# Side-chain swaps in an antibody Fv modelled against an XRE family protein

The target is a putative transcriptional regulator of the XRE family from Myxococcota, possibly a single domain of it.

Target sequence (residues cited without a prefix): MPSYPLVVGAIMTAIPETIDARASTATAVARMSELDIRHLPVMAGDELVGILSQRDLERARAFLDSAPGVVGPNVGDLCTRTLLTVELDAPLDAVATQMADHKLGSALVLDEGELVGIVTNVDMYRCLADLVVQLQASQS

Starting Fv (heavy chain H: and light chain L:, each numbered sequentially): VH: QVQLQESGPGLVKPSETLSLTCAVSGHPFRPYRKYGWIRQPPGRGLEWIGSILGPRITYTNPSLKSRATISVDTSKNQFSLKLNSVTAADTAVYYCARDGASSRNLQYWGQGTLVTVSS VL: DIQLTQSPSFLSASVGDRVTIICRASQGIDHRLAWYQQKPGKAPKLLIYAADTLASGVPSRFSGSGSGTEFTLTISSLQPEDFATYYCQQSDLNIYTFGQGTKVEIK

Modelled complex:
């Protein structure tokens, strides 16, 4: 089996689906369900403004259910604007450590200042599973 | 400034494979950037053929998916289109293009090359 | 597949006119729409992306609006260099579709 490169670019989702900051939470819920994903980078034009998680949407829904008649936030209002960004060639162990230490579900991957990918907890779990299989195969 | 230039035969016989190459210059060829092919039959509208997100992820127009293959050669700063089993309906100006940063729009275009399918 | 329909297909106008072109999508695409200008013998040029964001170097007389299924390109005061064919393009799920085009001709 091929060995994994030890950089974040090797396991990231390249050119992730995004959502416009003006979109409603209903649009965001539908999009995450359609794509079977839990994180969406939030854009205003070509500007990365934040990251939206499924959990952010669940919290917003619980609030709106308890407060009928209140105009709810859009995606830009709700998204997390404090981002972990890493370079394409960042060491995977360093990125995993930063995500764990800061309790982050994702990191955004840049190359020369451009958003080129997203890496999530699930990507890290997939990588771990593959490495365990590889180690087990080398013991046979 | 990113510059794109198409090259390849201008005449292809029916049932053969159309092969085109796009040379990328002006900026370093970067991984995880989207490069695509678009065509336009004479006097007609634009049709997106497909794009490659290097080195191996492709997106292809469903109507062409069985016939179109897009590949990249990063060592040569080039990407390519192969379109199998061509007919006269494949006569068109073929453009290569590169997407803009962080967006799904075709910001950089080659000048186009006419490919005629005729016996 | 998402289909885009432009209206009108042809438009005759004079210099100084306000020109409006509509693009309708067969299903909702939120703000994932771009507009291009193409002159005869030339490659298309990006004008607008994300429905309303003006591309670098594009004159401010061009504007875009809309979301969901209906989008509009407006040229506030048509100039001689604006006689061209205009295309909309959607980008949902990295599958690109163009509208059929709108040719803007001199009256």
């Amino acid at each position: 089996m091929p060995s994994y490169p030890l950089v974040v670019g090797a396991i990231m989702t390249a050119i992730p689906e995004t959502i416009d900051a003006r979109a409603s939470t209903a649009t965001a819920v539908a999009r995450m369900s359609e794509l079977d994903i839990r994180h969406l980078p939030v854009m205003a034009g070509d500007e990365l403004v934040g990251i939206l998680s499924q959990r952010d949407l669940e919290r917003a829904r619980a609030f709106l259910d308890s407060a009928p008649g209140v105009v709810g936030p859009n995606v830009g209002d709700l998204c997390t604007r404090t981002l972990l960004t890493v370079e394409l060639d960042a060491p995977l162990d360093a990125v995993a450590t930063q995500m764990a230490d800061h309790k982050l579900g994702s990191a955004l991957v840049l190359d020369e200042g451009e958003l080129v990918g997203i890496v999530t907890n699930v990507d890290m779990y997939r990588c771990l599973a593959d490495l365990v299989v590889q180690l087990q195969a080398s013991q046979s | 400034q990113v510059q794109l230039q198409e090259s390849g035969p201008g005449l292809v016989k029916p049932s053969e494979t159309l092969s085109l190459t796009c040379a990328v210059s002006g900026h370093p060829f970067r991984p995880y950037r989207k490069y695509g092919w678009i065509r336009q039959p004479p006097g007609r509208g634009l049709e997106w053929i497909g794009s490659i997100l290097g080195p191996r992820i492709t997106y292809t127009n469903p109507s062409l998916k069985s016939r179109a293959t897009i590949s990249v050669d990063t060592s040569k700063n080039q990407f390519s289109l192969k379109l199998n089993s061509v007919t006269a309906a494949d006569t068109a100006v073929y453009y290569c293009a590169r997407d803009g940063a962080s967006s799904r729009n075709l910001q950089y275009w080659g000048q186009g090359t006419l490919v005629t399918v005729s016996s | 597949d998402i289909q885009l329909t432009q209206s009108p297909s042809f438009l005759s106008a004079s210099v100084g006119d306000r020109v409006t072109i509509i693009c309708r999508a067969s299903q909702g695409i939120d703000h994932r729409l771009a507009w291009y200008q193409q002159k005869p013998g030339k490659a298309p040029k990006l004008l607008i992306y994300a429905a309303d964001t003006l591309a670098s170097g594009v004159p401010s007389r061009f504007s875009g609006s809309g979301s969901g299924t209906e989008f509009t390109l407006t040229i506030s005061s048509l100039q001689p260099e604006d006689f061209a064919t205009y295309y909309c393009q959607q980008s949902d799920l990295n599958i690109y579709t163009f509208g059929q085009g709108t040719k803007v001709e001199i009256k």

All structures and binding outcomes described here are computed predictions, not measurements.

## Candidate 1: H:Y32F, H:S102G, H:R104H and L:D92Y

Compared with the template, the best design so far and initially the starting Fv, the binder carrying these swaps shows a large loss of predicted affinity. In the template, H:Tyr32 hydrogen-bonds to the Gly9 backbone, H:Arg104 bonds to the backbone of Ile15 and Pro16, and L:Asp92 pairs with Arg31, while H:Ser102 is peripheral. The swaps strip away polar groups, but the candidate cannot be placed reliably and no single cause emerges.

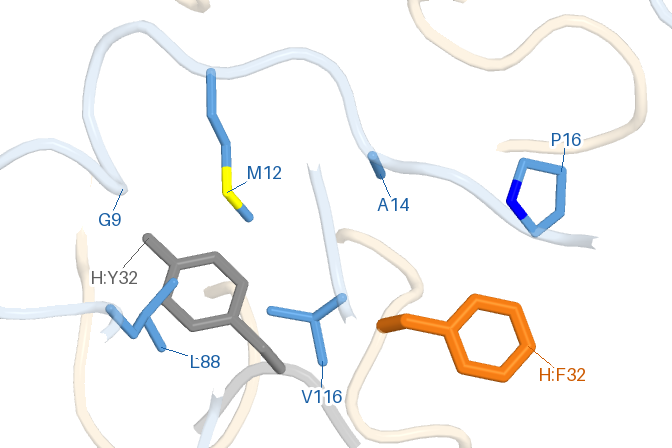
H:Y32F near Gly9, Met12 and Leu88, with the old side chain gray, the new one orange and target residues blue. The close-ups each come from a single predicted structure, whose polar contacts are dashed; the description keeps to bonds found in a majority of the models.

## Candidate 2: H:R33L

H:R33L, in CDR-H1, is predicted to disfavor binding. The arginine forms salt bridges with Asp111 and Glu114 and bonds to the Asp111 backbone. Leucine has neither charge nor a side-chain donor to offer this acidic patch; it keeps no stable contact, and the Fv adopts another pose.

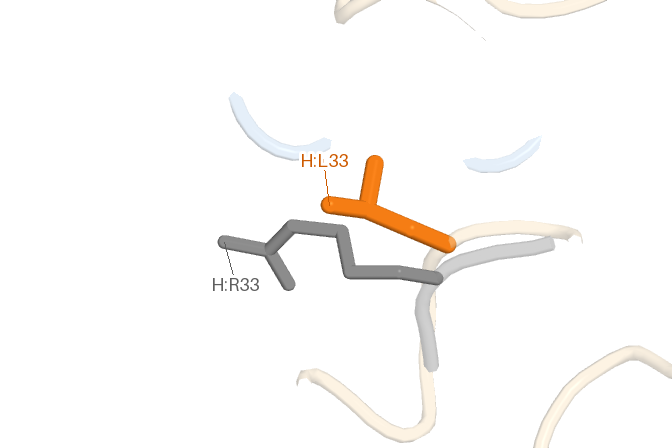
H:R33L, with the old binder laid onto the new pose and no target residue close enough to draw.

## Candidate 3: H:S102V, L:R32F, L:Y49W and L:L93V

The model suggests that these swaps leave affinity far lower than before. Framework residue L:Tyr49 rests against Gly45 and Asp46 and hydrogen-bonds to the latter, which a bulkier tryptophan may fail to do. L:Arg32 lies near the like-charged Arg31, while H:Ser102 and L:Leu93 only graze the target. With no dependable pose, the effects cannot be separated.

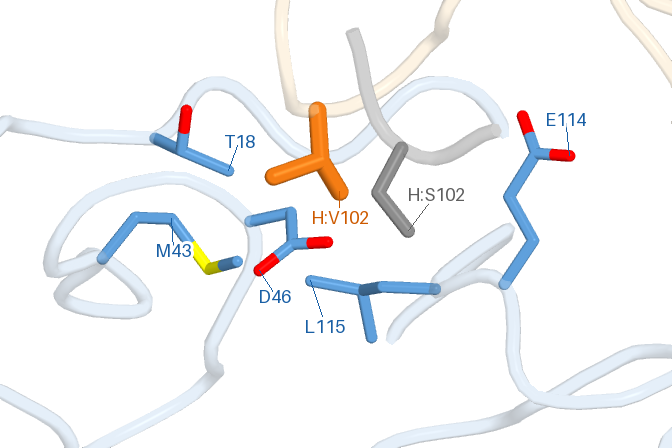
H:S102V beside Met43, Asp46 and Leu115.

## Candidate 4: H:Y32F

With H:Y32F alone, the predicted hold on the target is essentially unchanged. The Gly9 hydrogen bond and the Val116 contact disappear, but the ring still lies against Met12, Ala14 and Leu88. In this template, nonpolar packing appears to matter more than the hydroxyl, and this swap alone does not account for candidate 1.

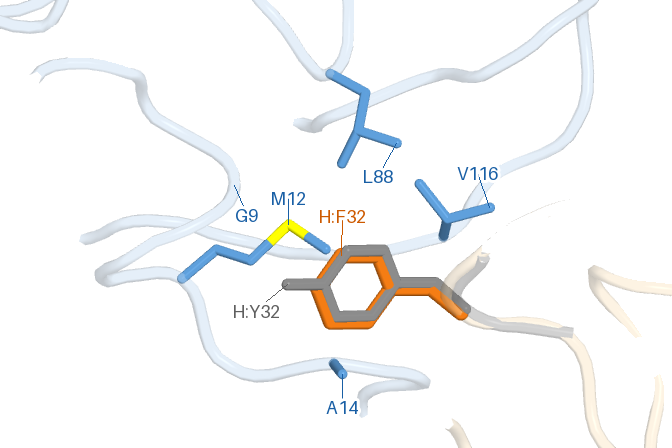
H:Y32F among Gly9, Met12, Ala14, Leu88 and Val116.

## Candidate 5: L:D30N, L:R32K, L:D52S and L:N94S

These swaps probably leave the binder holding the target much less tightly, according to the prediction. L:Asp52 in CDR-L2 forms a salt bridge with Arg22 that serine cannot reproduce. L:Asp30 and L:Asn94 are marginal contacts, and lysine retains the positive charge near Arg31. The lost ion pair is a plausible cause, although it is not tested alone and no trustworthy complex results.

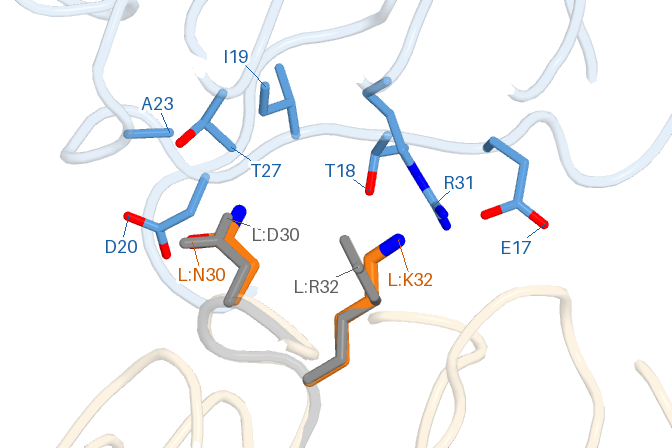
L:D30N and L:R32K near Asp20, Thr27 and Arg31, with the variant laid onto the earlier pose.

## Candidate 6: H:R30H, H:Y32F, H:L53N and H:S102Y

Relative to the template, this candidate shows a steep drop in predicted affinity. Histidine, mostly neutral, is a poor substitute for H:Arg30 in its salt bridges with Asp111 and Glu112. Asparagine puts a polar group where H:Leu53 meets Ile15, and tyrosine adds bulk at H:102. Any of these could compound the loss of the H:Tyr32 hydroxyl, but the pose is too uncertain to tell.

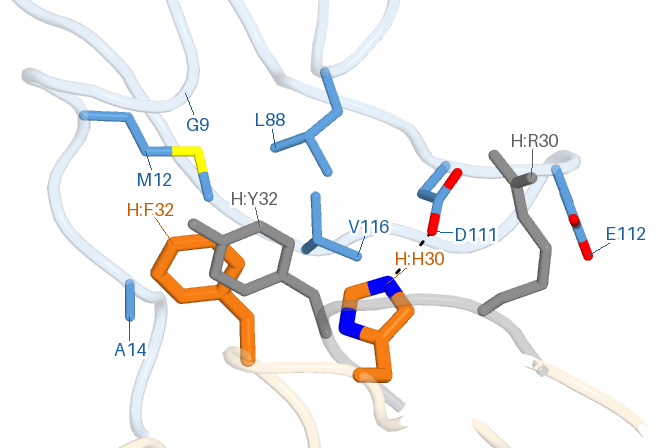
H:Y32F and H:R30H near Met12, Leu88, Asp111 and Glu112.

## Candidate 7: H:Y32H

H:Y32H is predicted to work against binding. The pose changes, and histidine touches only Val116, giving up Gly9, Met12, Ala14 and Leu88. Since phenylalanine is tolerated in this template, the smaller, more polar ring seems ill suited to the hydrophobic patch.

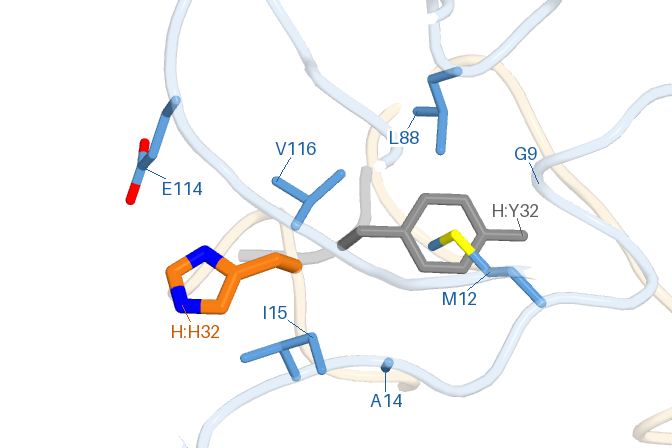
H:Y32H with Met12, Ala14, Leu88 and Val116.

## Candidate 8: H:L53Y

The model suggests that H:L53Y, in CDR-H2, leaves affinity about where it was. Tyrosine keeps leucine's contact with Ile15, reaches Ala14 and hydrogen-bonds to the backbone of Ile15 and Val116. L:Asn94 also gains a bond to Glu17. These additions do not explain the neutral result, and the template keeps leucine.

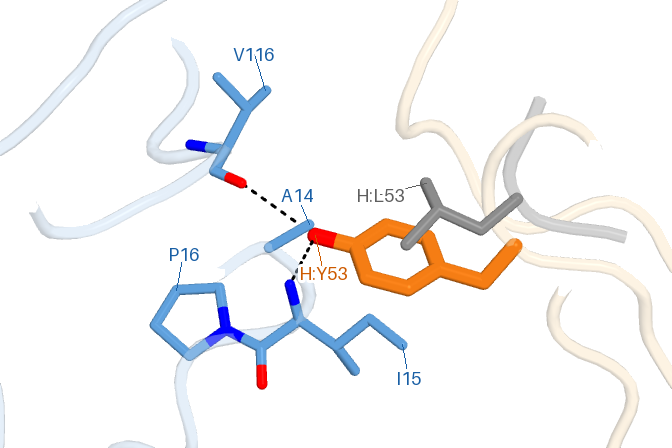
H:L53Y beside Ala14, Ile15, Pro16 and Val116.

## Candidate 9: H:R33M

With H:R33M, the modelled grip on the target stays much the same. Yet methionine, like leucine, loses the links to Asp111 and Glu114, makes no lasting contact and comes with a different pose. The contacts do not show why it fares better than leucine, but a charge here is evidently not indispensable. The template keeps arginine.

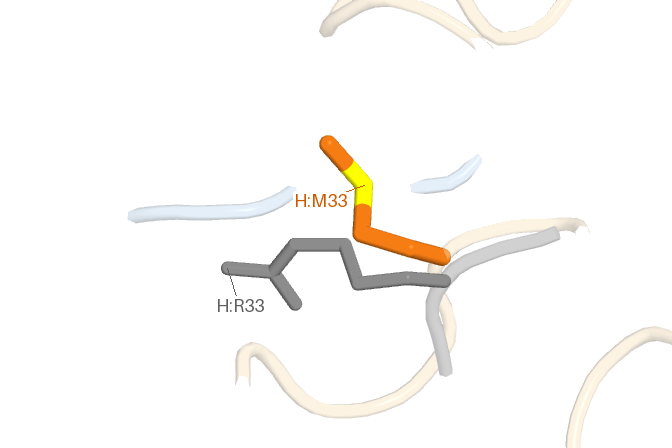
H:R33M, with the old binder laid onto the new pose and no target residue within drawing range.

## Candidate 10: H:L53I, L:R32Y, L:Y49A and L:L93Y

This combination is expected to leave the binder far more weakly bound. Alanine removes the L:Tyr49 ring and hydroxyl from Gly45 and Asp46, and isoleucine alters the shape facing Ile15. New tyrosines at L:32 and L:93 could crowd the surface around Arg31. These remain possibilities, since the model settles on no clear arrangement.

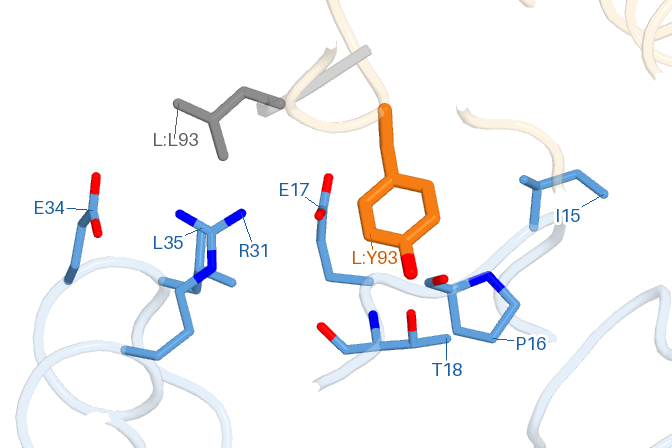
L:L93Y near Glu17, Arg31, Glu34 and Leu35, with the variant laid onto the earlier pose.

## Candidate 11: H:Y32W

Against the template, the binder carrying H:Y32W shows a severe loss of predicted affinity and has no reliable pose. The space tyrosine occupies among Met12, Ala14, Leu88 and Val116 may be too small for an indole. Together with phenylalanine and histidine, this points to a preference for a six-membered ring.

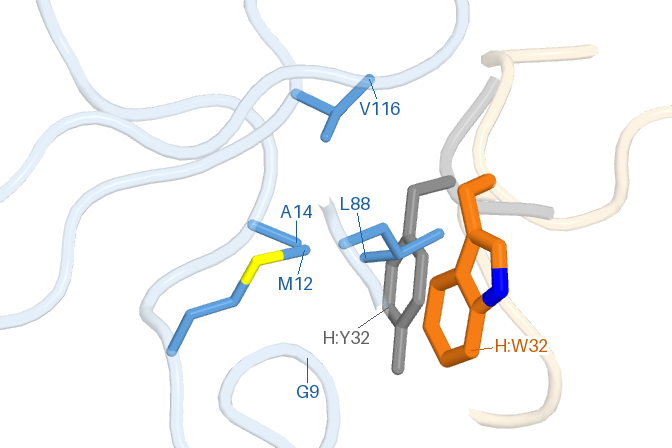
H:Y32W among Met12, Leu88 and Val116, with the variant laid onto the earlier pose.

## Candidate 12: H:R30W, H:Y32D, H:R33P and H:R98K

These swaps within the binding region strongly disfavor predicted binding. CDR-H1 loses the arginines that engage Asp111, Glu112 and Glu114, while aspartate replaces the ring on the hydrophobic patch and proline may distort the loop. H:R98K is milder, preserving charge at the fringe of Glu114. No credible complex is obtained to apportion the damage.

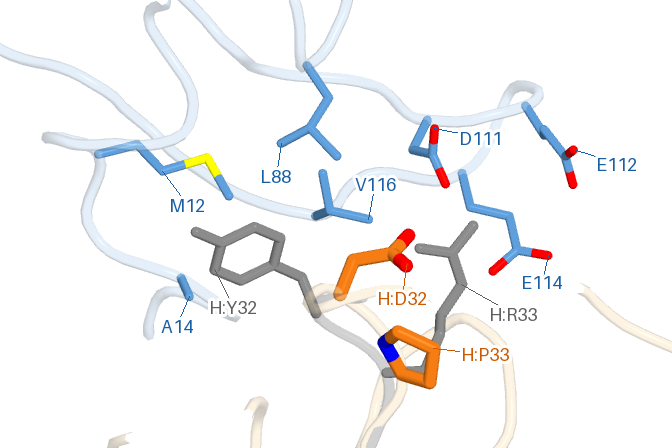
H:Y32D and H:R33P near Leu88, Asp111 and Glu114, with the variant laid onto the earlier pose.

## Candidate 13: L:T53S

The model suggests that L:T53S leaves affinity far lower, with the Fv no longer placed convincingly. This CDR-L2 threonine sits against Gly45, and serine lacks only its methyl group. Nonpolar cover over the glycine may matter, though so modest a contact hardly explains the size of the effect.

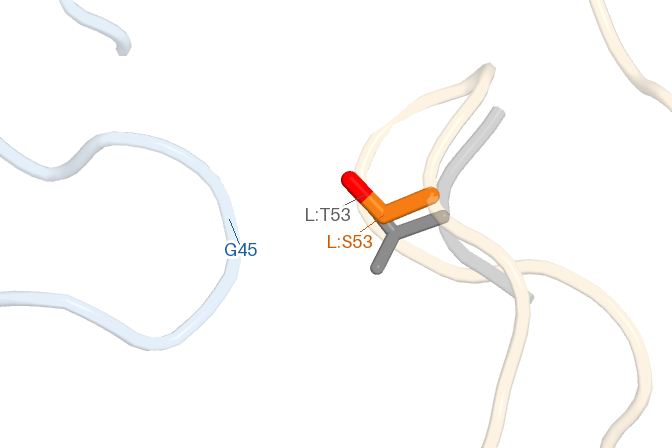
L:T53S next to Gly45.

## Candidate 14: H:K34G, L:R32N, L:Y49Q and L:T53Y

With these swaps, the predicted hold on the target tightens, and the candidate becomes the template. L:Tyr53 covers Ala44 as well as Gly45, whereas L:Gln49 only brushes Gly45 and Asp46, losing the former hydrogen bond. L:Asn32 removes the charge near Arg31 and makes no steady contact. Neither lysine nor glycine at H:34 engages the target.

Elsewhere, H:Arg33 trades Asp111 for Glu112, H:Arg30 packs against Asp111, and the H:Ala101 backbone bonds to Glu114. Broader cover at L:53 would fit the serine result, but no swap can be credited individually.

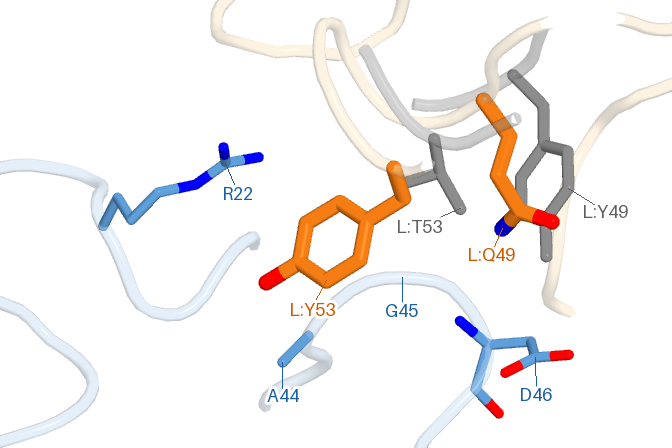
L:Y49Q and L:T53Y beside Arg22, Ala44, Gly45 and Asp46.

## Candidate 15: H:Y32F

In the new template, H:Y32F is expected to leave the binder much less tightly bound. Tyrosine here contacts Met12, Ala14, Ile15, Leu88 and Val116, but phenylalanine retains only Met12 and Leu88. H:Pro31 also leaves Leu88, and H:Arg33 regains Asp111 without rescuing the outcome. This template lacks the Gly9 hydrogen bond, so reduced packing is the likelier cause. The contrast with candidate 4 shows that tolerance of a swap depends on its background.

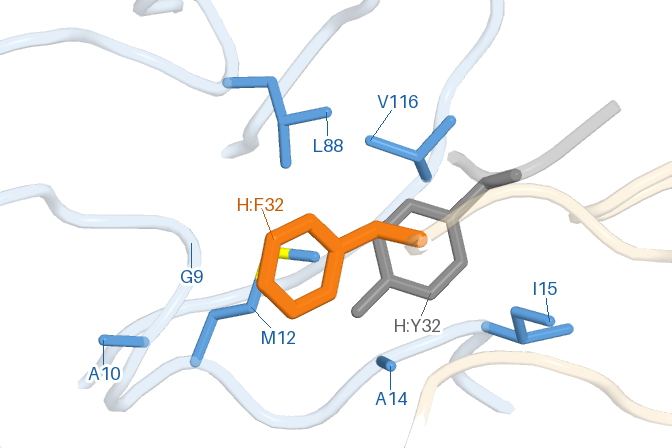
H:Y32F with Met12, Ala14, Ile15, Leu88 and Val116.

## Candidate 16: H:G100R

Compared with the template, the binder carrying H:G100R shows a gain in predicted affinity, and the swap is carried forward. The CDR-H3 glycine scarcely reaches Glu114, whereas arginine forms a salt bridge with Asp46. H:Ser103 and L:Gln49 gain hydrogen bonds to the same aspartate. H:Ala101 shifts its packing from Glu114 to Ile15, and H:Arg30 packs less against Glu112. The polar network around Asp46 probably drives the gain.

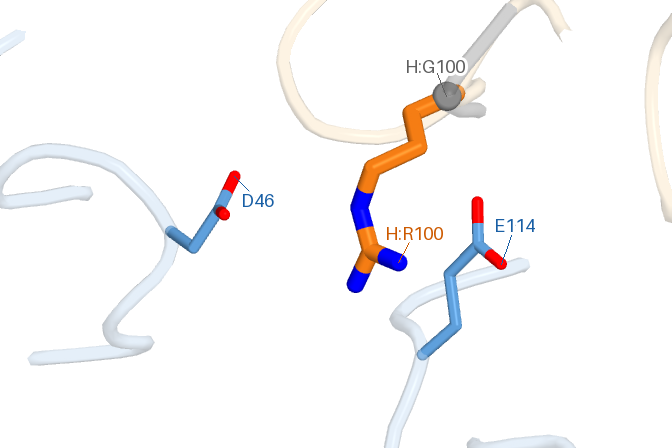
H:G100R with Asp46 and Glu114.

## Candidate 17: L:N32R

L:N32R, which restores the starting residue in CDR-L1, is predicted to favor binding and is retained. Asparagine makes only glancing contact with Arg31. The longer arginine hydrogen-bonds to the Thr18 backbone, and L:Gln49 settles against Gly45. These gains apparently outweigh the renewed proximity to the positive Arg31, and they suggest that removing this charge was not what helped candidate 14.

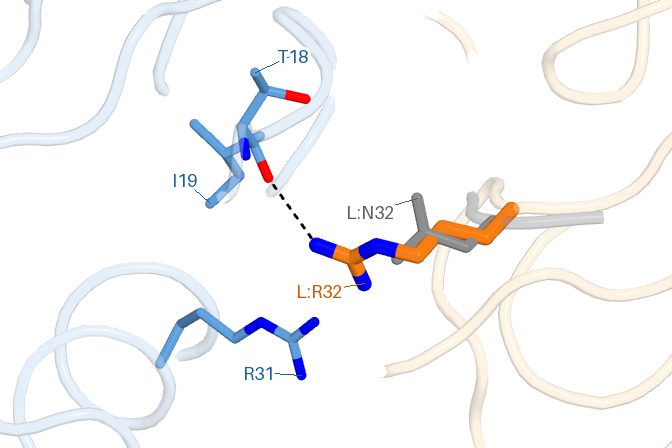
L:N32R near Thr18, Ile19 and Arg31.

## The final design

Candidate 17 is the best design overall, with a confidently modelled interface and much stronger predicted binding than the start. It differs from the starting Fv by H:K34G, H:G100R, L:Y49Q and L:T53Y.

Final sequence: VH: QVQLQESGPGLVKPSETLSLTCAVSGHPFRPYRGYGWIRQPPGRGLEWIGSILGPRITYTNPSLKSRATISVDTSKNQFSLKLNSVTAADTAVYYCARDRASSRNLQYWGQGTLVTVSS VL: DIQLTQSPSFLSASVGDRVTIICRASQGIDHRLAWYQQKPGKAPKLLIQAADYLASGVPSRFSGSGSGTEFTLTISSLQPEDFATYYCQQSDLNIYTFGQGTKVEIK

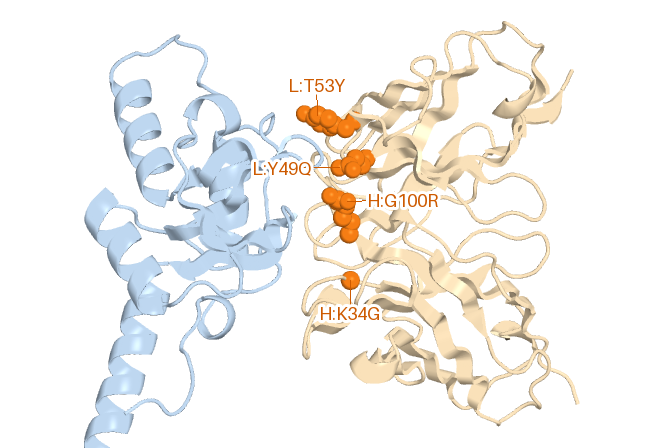
The final complex, with the target pale blue, the binder pale orange and side chains that differ from the start as orange spheres.

## What the target wants from a binder

The predictions favor tyrosine at H:32 on the hydrophobic patch of Met12, Ala14, Ile15, Leu88 and Val116, with H:Leu53 and H:Ile57 against Ile15. They favor arginine at H:100 facing Asp46, supported by H:Ser103 and L:Gln49, and arginine at L:32 reaching the Thr18 backbone. Tyrosine at L:53 covers Ala44 and Gly45, although its benefit is seen only in combination.

Complementary charges complete the modelled interface. H:Arg30, H:Arg33 and H:Arg98 meet the acidic stretch of Asp111, Glu112 and Glu114, while L:Asp52 and L:Asp92 pair with Arg22 and Arg31. Of these, only H:33 is tested alone, and it tolerates methionine in another pose.

The predictions argue against histidine or tryptophan at H:32, phenylalanine there in the later background, leucine at H:33 and serine at L:53. Combinations that remove established salt bridges also fare poorly, whereas a nearby like charge can be acceptable when the same side chain gains a backbone hydrogen bond.